Side-chain changes in a nanobody against a bacterial HIT domain-containing protein

The target, a bacterial HIT domain-containing protein: MKTEDFYCEEVLSGKTAVKKVMETENVLAYHHTNPYYPVHIVAIPKKHIPSLLSLEEEDDALLLELFSVIKTVAAQVKAEHGACRVLTNLGTYQDSKHLHWHIAFGKPLK

The starting nanobody, numbered sequentially along its chain: QWQLVESGGGLVQAGGSLRLSCTASGFTFSEYAMGWYRQTAGNEREWVAMIAHFGFTSYADSVKGRFTISRDNAKNTVYLQMNSLKPEDTAVYYCATLRPYSPNSDSWGQGTPVTVSS

Here is the predicted structure of the unmutated complex.
Amino acid sequence: MKTEDFYCEEVLSGKTAVKKVMETENVLAYHHTNPYYPVHIVAIPKKHIPSLLSLEEEDDALLLELFSVIKTVAAQVKAEHGACRVLTNLGTYQDSKHLHWHIAFGKPLK
Amino acid sequence: QWQLVESGGGLVQAGGSLRLSCTASGFTFSEYAMGWYRQTAGNEREWVAMIAHFGFTSYADSVKGRFTISRDNAKNTVYLQMNSLKPEDTAVYYCATLRPYSPNSDSWGQGTPVTVSS
């Protein structure tokens, strides 16, 4: 049976080693383990939050911390490459039921 | 070429204080987040604190309330003020930028050793 939360069960548990980019109290950013872009970083809250639509008012402080991490990482990608995309997926585009943000540059890999 | 030089480490008794400094060159310091990490023998480097280019800071639970990170962009320098030191804080301390988006970049300095005696 496949896990619904790859990030909690594999990454945050330490079962899957990742190359960390930035870590804060409640947020982790790391290089995507199976990148779709030449530069592909993932930012996740350490708390299990299924998707963007699952955020509630008690998550406001966490959300500010998450966007501070995203802003920091995206600024560095933009400084080094001139551009950066920032996105999160919903519904059938979402590979895991743990909120994750892609911070990426370049043409999609085939 | 990017260079990071840590200083300010030493031997201190438990409960004491130290201030670490890290001076950077070879890149536009004010555009980059800076962090402090520490490493004990045989272990991976552990994140301690970070400060974003826009001033956001965050700390590992083990140091929160005792350590303060700051930066002086005019001097290309990041600081770590360490108060209420414990023997568990004994490590070699490193400063770094964010790990670059490049998957093969490891831009660590030489580190500055800190020993906290009980």

Every structure and binding effect described here is a computational prediction, not a measurement.

Round 1. The read on Y101V+P103N is a predicted gain in affinity over the starting nanobody. The start has no reliable placement on the target, whereas this variant settles into one. In its CDR3 loop, Val101 only grazes target His31, Val39, Glu80 and His81, and Asn103 grazes Lys19 and His31. Removing a bulky ring and a rigid proline may help mainly by letting the loop adapt. This variant becomes the reference, the design on which further changes are made.

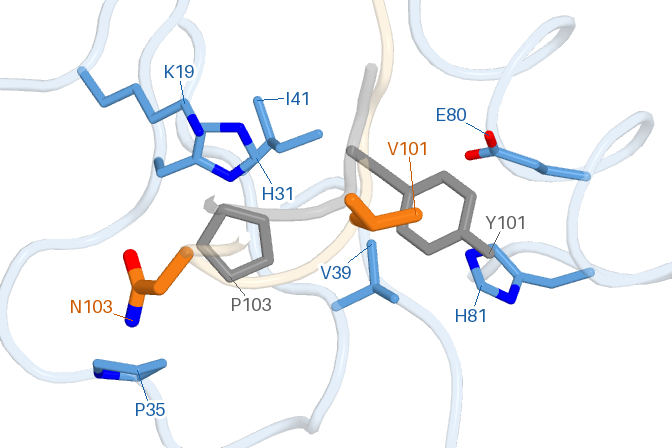
Y101V+P103N near target Lys19, His31, Glu80 and His81, with old side chains gray, new ones orange and target residues blue. Dashes in these pictures mark polar contacts in a single prediction; a bond that most other predictions lack is treated as absent in the text.

Round 2. After E31K+A33D, the predicted affinity is far lower. In the reference, CDR1 residue Glu31 lightly touches target Ala79, and Ala33 brushes Thr72 and Gln76 on the same helix. The variant cannot be placed with confidence. A carboxylate at position 33 may be costly to bury against the helix, though the charge reversal at 31 could also contribute. The reference stays.

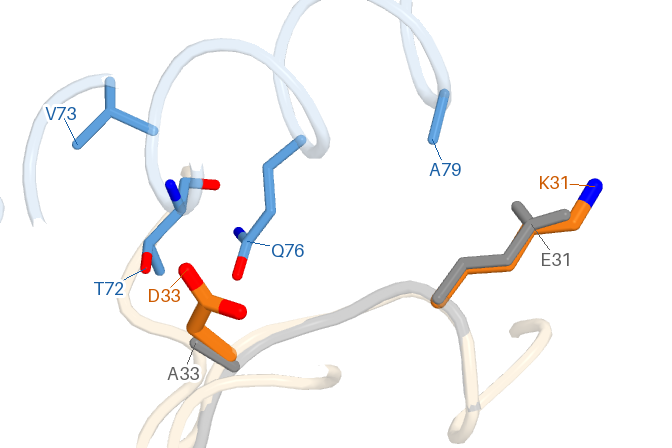
E31K+A33D laid onto the reference pose, beside target Thr72, Gln76 and Ala79.

Round 3. With P100V in place, modelled binding is stronger than for the reference. Pro100 in CDR3 rests against target Gln76 and Val77. Valine keeps both contacts and also reaches Ile41 on a target strand, so its branched hydrocarbon probably suits this nonpolar patch better than the proline ring does. The change is carried forward.

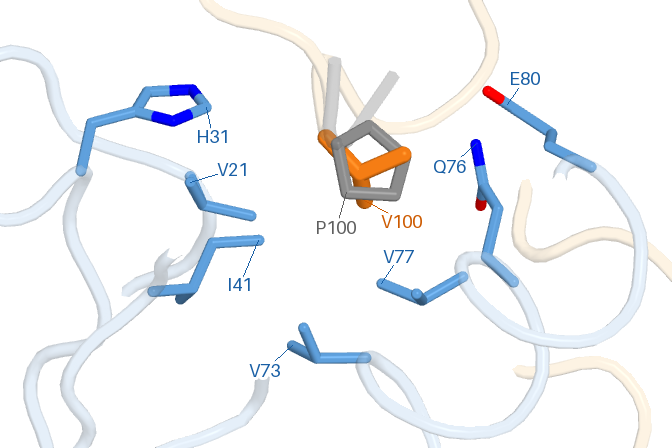
P100V among target Ile41, Gln76 and Val77.

Round 4. The prediction for L98T is a loss in affinity. Leu98 in CDR3 lies against target Val21 and Gln76, and its backbone hydrogen-bonds to Gln76. Threonine meets Val21 and Met22 and still bonds to Gln76. Elsewhere, binder Trp47 and Met50 gain contacts while Phe56 leaves target Met22 and Thr24. A smaller, polar side chain seems a poorer match for this largely hydrophobic spot, and Leu98 is retained.

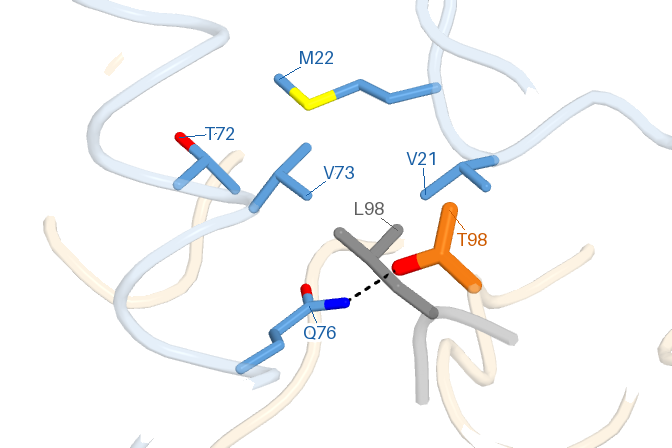
L98T beside target Val21, Met22 and Gln76.

Round 5. After A52G+F54Y, the computed affinity is lower. In CDR2, Ala52 sits against target Thr72, and Phe54 covers Ser68, Lys71 and Thr72. Glycine hardly reaches Thr72, and tyrosine keeps only Lys71. Either the missing methyl group or the added hydroxyl could loosen the fit along the helix. Neither change is kept.

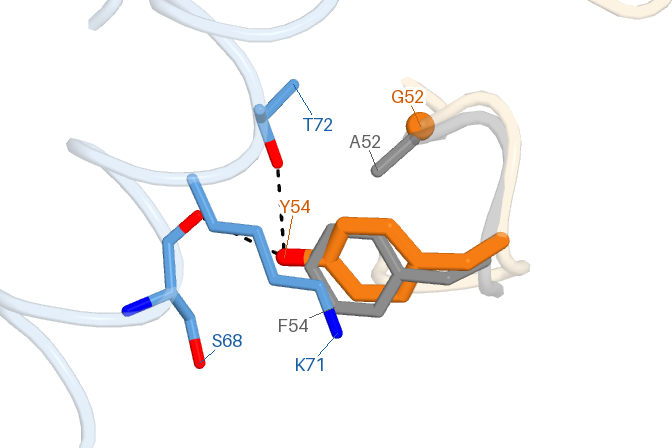
A52G+F54Y with target Ser68, Lys71 and Thr72.

Round 6. With S58N+V100T in place, binding is expected to be weaker than for the reference. At CDR2 position 58, asparagine preserves the contact with target Thr24 but hydrogen-bonds to the backbone of Glu25 instead of Glu23, which binder Trp47 now engages. Thr100 loses valine's contacts with target Ile41, Gln76 and Val77. Threonine resembles valine in shape, so its polarity is a plausible cause, although the two changes are not separated. Both are dropped.

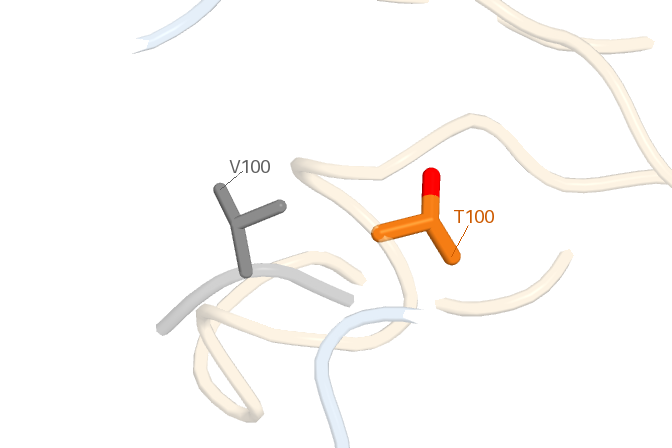
V100T, with the old binder laid onto the new pose and no target residue near enough to draw.

Round 7. The read on V100L+S102T is a predicted loss in affinity. Leu100 finds no lasting contact where valine meets target Ile41, Gln76 and Val77. Nearby in CDR3, Ser102 packs against target His31, whereas threonine only skims it and Val21. Two enlarged side chains may be more than this loop can accommodate, but neither can be blamed alone. The reference is unchanged.

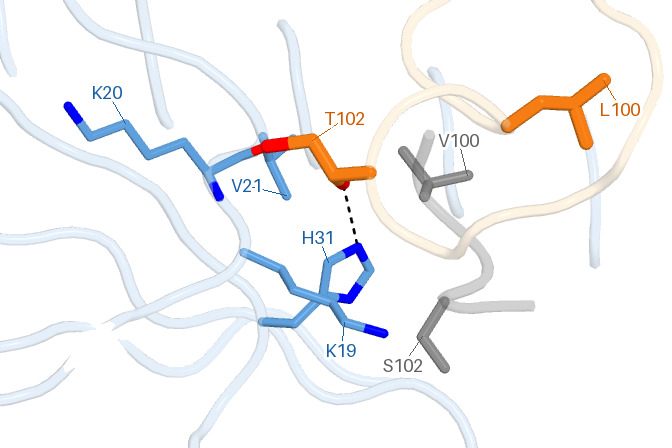
V100L+S102T near target Val21 and His31, with the old binder laid onto the new pose.

Round 8. After E31V, the predicted affinity is higher. Binder Glu31 just reaches target Ala79, and valine brushes both Ala75 and Ala79. Such light contacts explain little, but a neutral, nonpolar side chain is plausibly a better neighbor for two alanines than a carboxylate is. Val31 joins the reference.

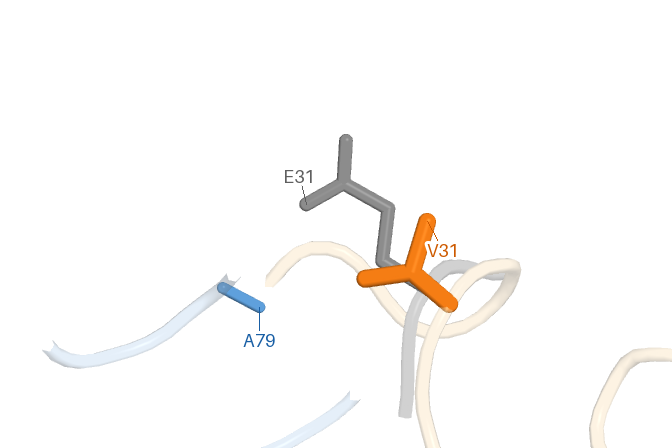
E31V next to target Ala79.

Round 9. With F54L+S102H in place, modelled binding is far weaker than for the reference. Beforehand, Phe54 covers target Ser68, Lys71 and Thr72, while Ser102 rests on target His31 and hydrogen-bonds through its backbone to Lys19. Afterward, no dependable pose emerges. Removing a flat ring from CDR2 and adding a bulky one to CDR3 may disturb two parts of the interface at once. The pair is set aside.

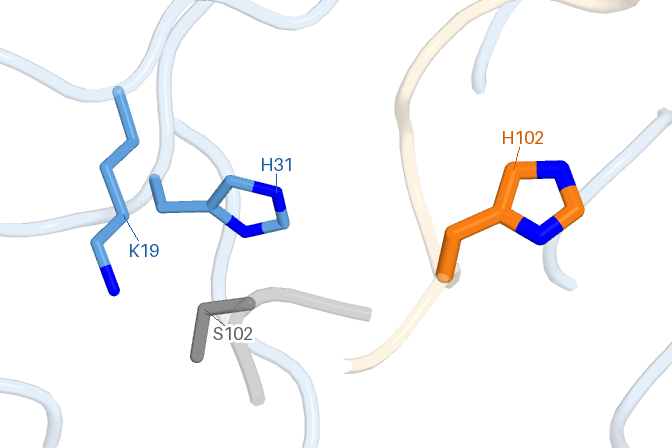
S102H laid onto the reference pose, near target Lys19 and His31.

Round 10. The prediction for V100L+V101G is a gain in affinity. Leu100 gives up target Ile41 but holds Gln76 and Val77, and Gly101 keeps only a faint contact with target His31. Binder Thr97 gains a hydrogen bond to Gln76, and Leu98 gains packing against Thr72 and Gln76. In exchange, the salt bridge from binder Lys64 to target Glu25 disappears, as do the contacts of Ser102 with Lys19 and His31. Comparison with round 7 suggests that leucine depends on its neighbors, with a flexible glycine perhaps letting the loop settle against the helix. Both changes are carried forward.

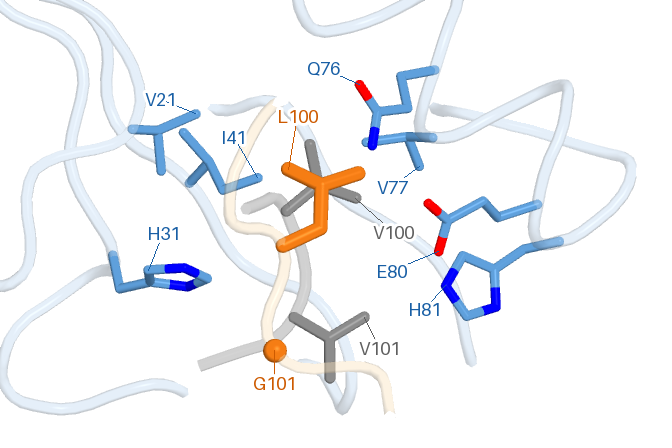
V100L+V101G among target His31, Ile41, Gln76 and Val77.

Round 11. After F54R+L98I, the computed affinity is much lower. Phe54 lies against target Ser68 and Lys71, but arginine makes no stable contact, perhaps because Lys71 repels its positive charge. Ile98 keeps target Val21, Val73 and Gln76, yet loses Thr72 and the backbone hydrogen bond to Gln76. The bond from binder Thr97 to Gln76 also goes. The reference stands.

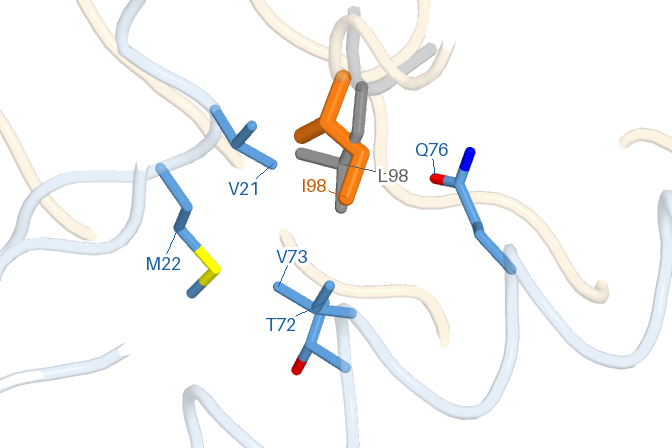
L98I with target Val21, Thr72, Val73 and Gln76.

Round 12. With Y32H+L98G in place, binding is predicted to be far weaker than for the reference. Tyr32 in CDR1 spans target Gln76, Ala79 and Glu80, while histidine reaches only Gln76. Gly98 trades all of leucine's packing for a hydrogen bond between its backbone and that of target Val21. The nanobody shifts, gaining contacts through Ala33 and Tyr37 and losing others through Phe56, Ser58 and Thr97. The new contacts apparently cannot replace the surface that the larger side chains bury. Neither change is kept.

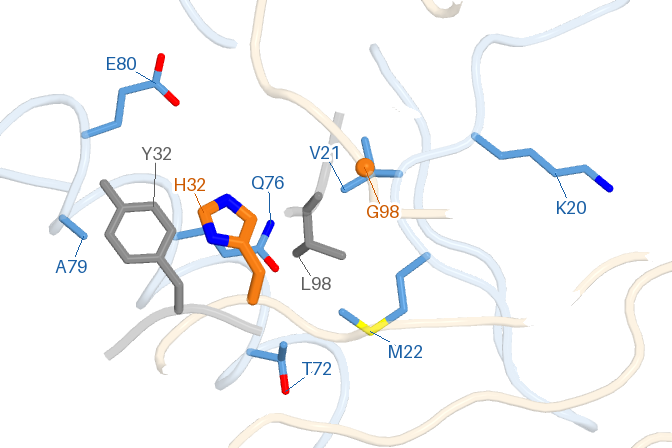
Y32H+L98G near target Val21, Gln76, Ala79 and Glu80.

Round 13. The read on F54L+S105G is a large predicted loss in affinity. Leu54 only grazes target Lys71, where phenylalanine packs against both Ser68 and Lys71. In CDR3, Gly105 loses serine's light contacts with target Gln76 and Glu80, and the hydrogen bonds from binder Thr97 and Ser102 to those two residues vanish. Alongside round 9, this suggests that the ring at 54 matters, though F54L has a partner change both times. The reference stays.

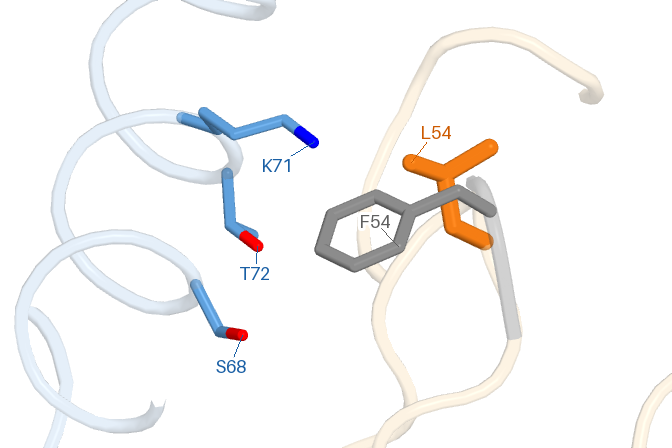
F54L beside target Ser68, Lys71 and Thr72.

Round 14. After L98I alone, the modelled affinity is lower. Isoleucine retains contact with target Val21, Val73 and Gln76, including the backbone hydrogen bond, but misses Thr72. The two side chains are isomers, so shape is the likely cause: isoleucine branches closer to the backbone. The larger loss in round 11 implies that F54R does additional harm there. Leu98 remains.

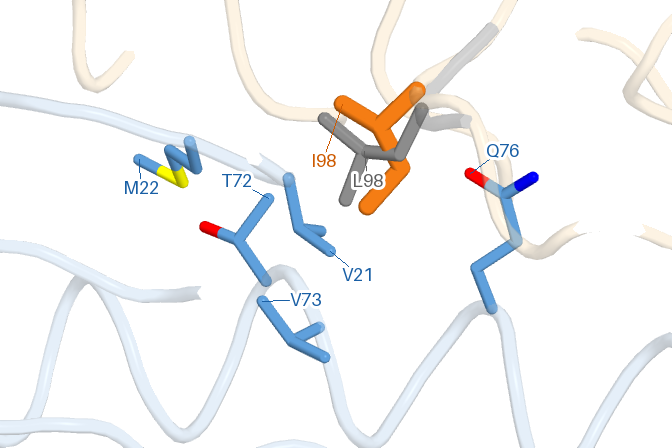
L98I among target Val21, Met22, Thr72, Val73 and Gln76.

Round 15. With Y32V+L100V in place, expected binding is much weaker than for the reference. Val32 keeps target Gln76 but loses Ala79 and Glu80, and binder Ser58 no longer packs against target Thr24. Val100 holds Gln76 and Val77 and regains Ile41. Since valine serves well at 100 in round 3, the missing tyrosine ring is the likelier cause, although it is not tested alone. Both changes are dropped.

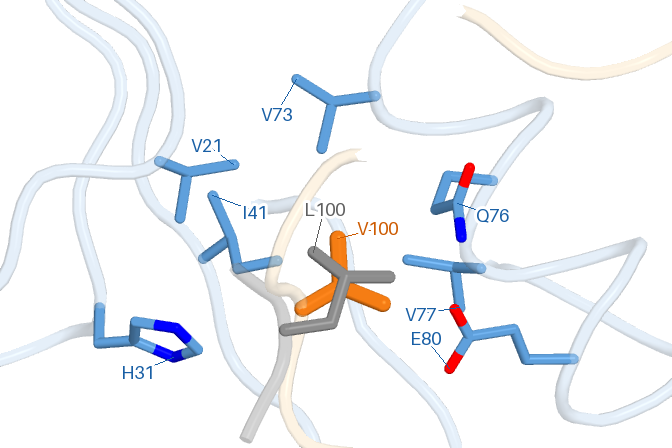
L100V with target Ile41, Gln76 and Val77.

Round 16. The prediction for S102N is no real difference in affinity. Ser102 hydrogen-bonds to target Glu80, and asparagine does the same while adding some packing against it. Either small hydrogen-bond donor appears to suit the carboxylate. The reference keeps serine.

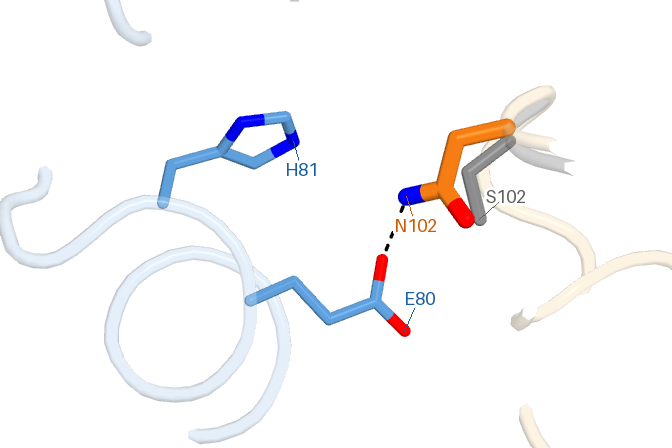
S102N near target Glu80 and His81.

Round 17. After F54E+L98T, the predicted affinity is far lower. Glu54 merely brushes target Ser68 and Thr72 in place of phenylalanine's packing on Ser68 and Lys71, and Thr98 keeps only target Val21. The nanobody moves. Its Tyr32, Ala33 and Trp47 form new hydrogen bonds, but those from Ser58 and Thr97 break, and the packing of Tyr32 on target Ala79 and Phe56 on target Met22 is lost. Polar groups seem poor substitutes at these two hydrophobic positions, and neither change is kept.

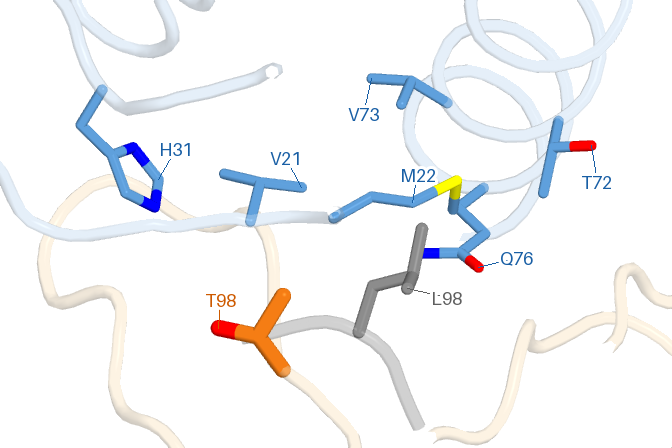
L98T beside target Val21, Thr72, Val73 and Gln76.

The best design overall comes from round 10 and differs from the start by E31V+P100L+Y101G+P103N. It is predicted to bind far more strongly than the start, with moderate confidence in the modelled interface.

Its sequence is: QWQLVESGGGLVQAGGSLRLSCTASGFTFSVYAMGWYRQTAGNEREWVAMIAHFGFTSYADSVKGRFTISRDNAKNTVYLQMNSLKPEDTAVYYCATLRLGSNNSDSWGQGTPVTVSS

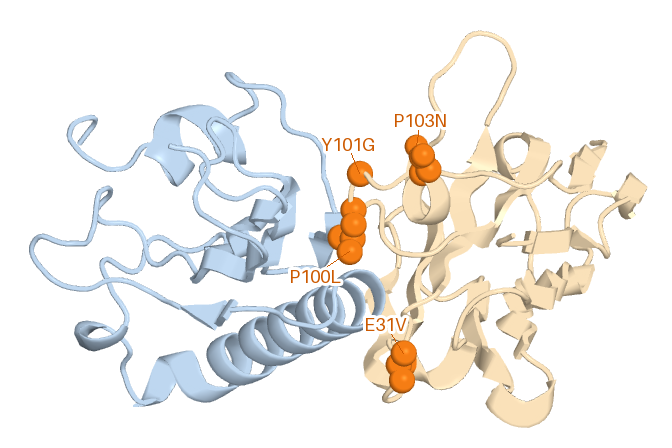
The final complex, with the target pale blue, the binder pale orange and side chains that differ from the start as orange spheres.

The predictions favor a binder that lays hydrophobic side chains along the target helix from Ser68 to Glu80 and the adjacent strand from Val21 to Thr24. Binder Leu98 bridges the two and fares better than isoleucine or threonine. Aromatic rings are favored at either end of this stretch of helix, Phe54 against Ser68 and Lys71 and Tyr32 against Gln76, Ala79 and Glu80, though that evidence comes from paired changes. Binder Met50, Ala52 and Phe56 complete the packing.

Around this core, the models favor an aliphatic residue at binder position 100, with leucine working beside Gly101, a nonpolar valine over glutamate at 31, and serine or asparagine at 102 facing target Glu80. Further hydrogen bonds link binder Thr97 to target Gln76, Ser58 to the backbone of target Glu23, and the Arg99 backbone to target His31. The predictions argue against shrinking or reshaping Leu98, replacing the rings at 32 and 54, and, less certainly, placing charge at 33 or polarity at 100. Where packing at the core is lost, new hydrogen bonds elsewhere do not restore the predicted affinity.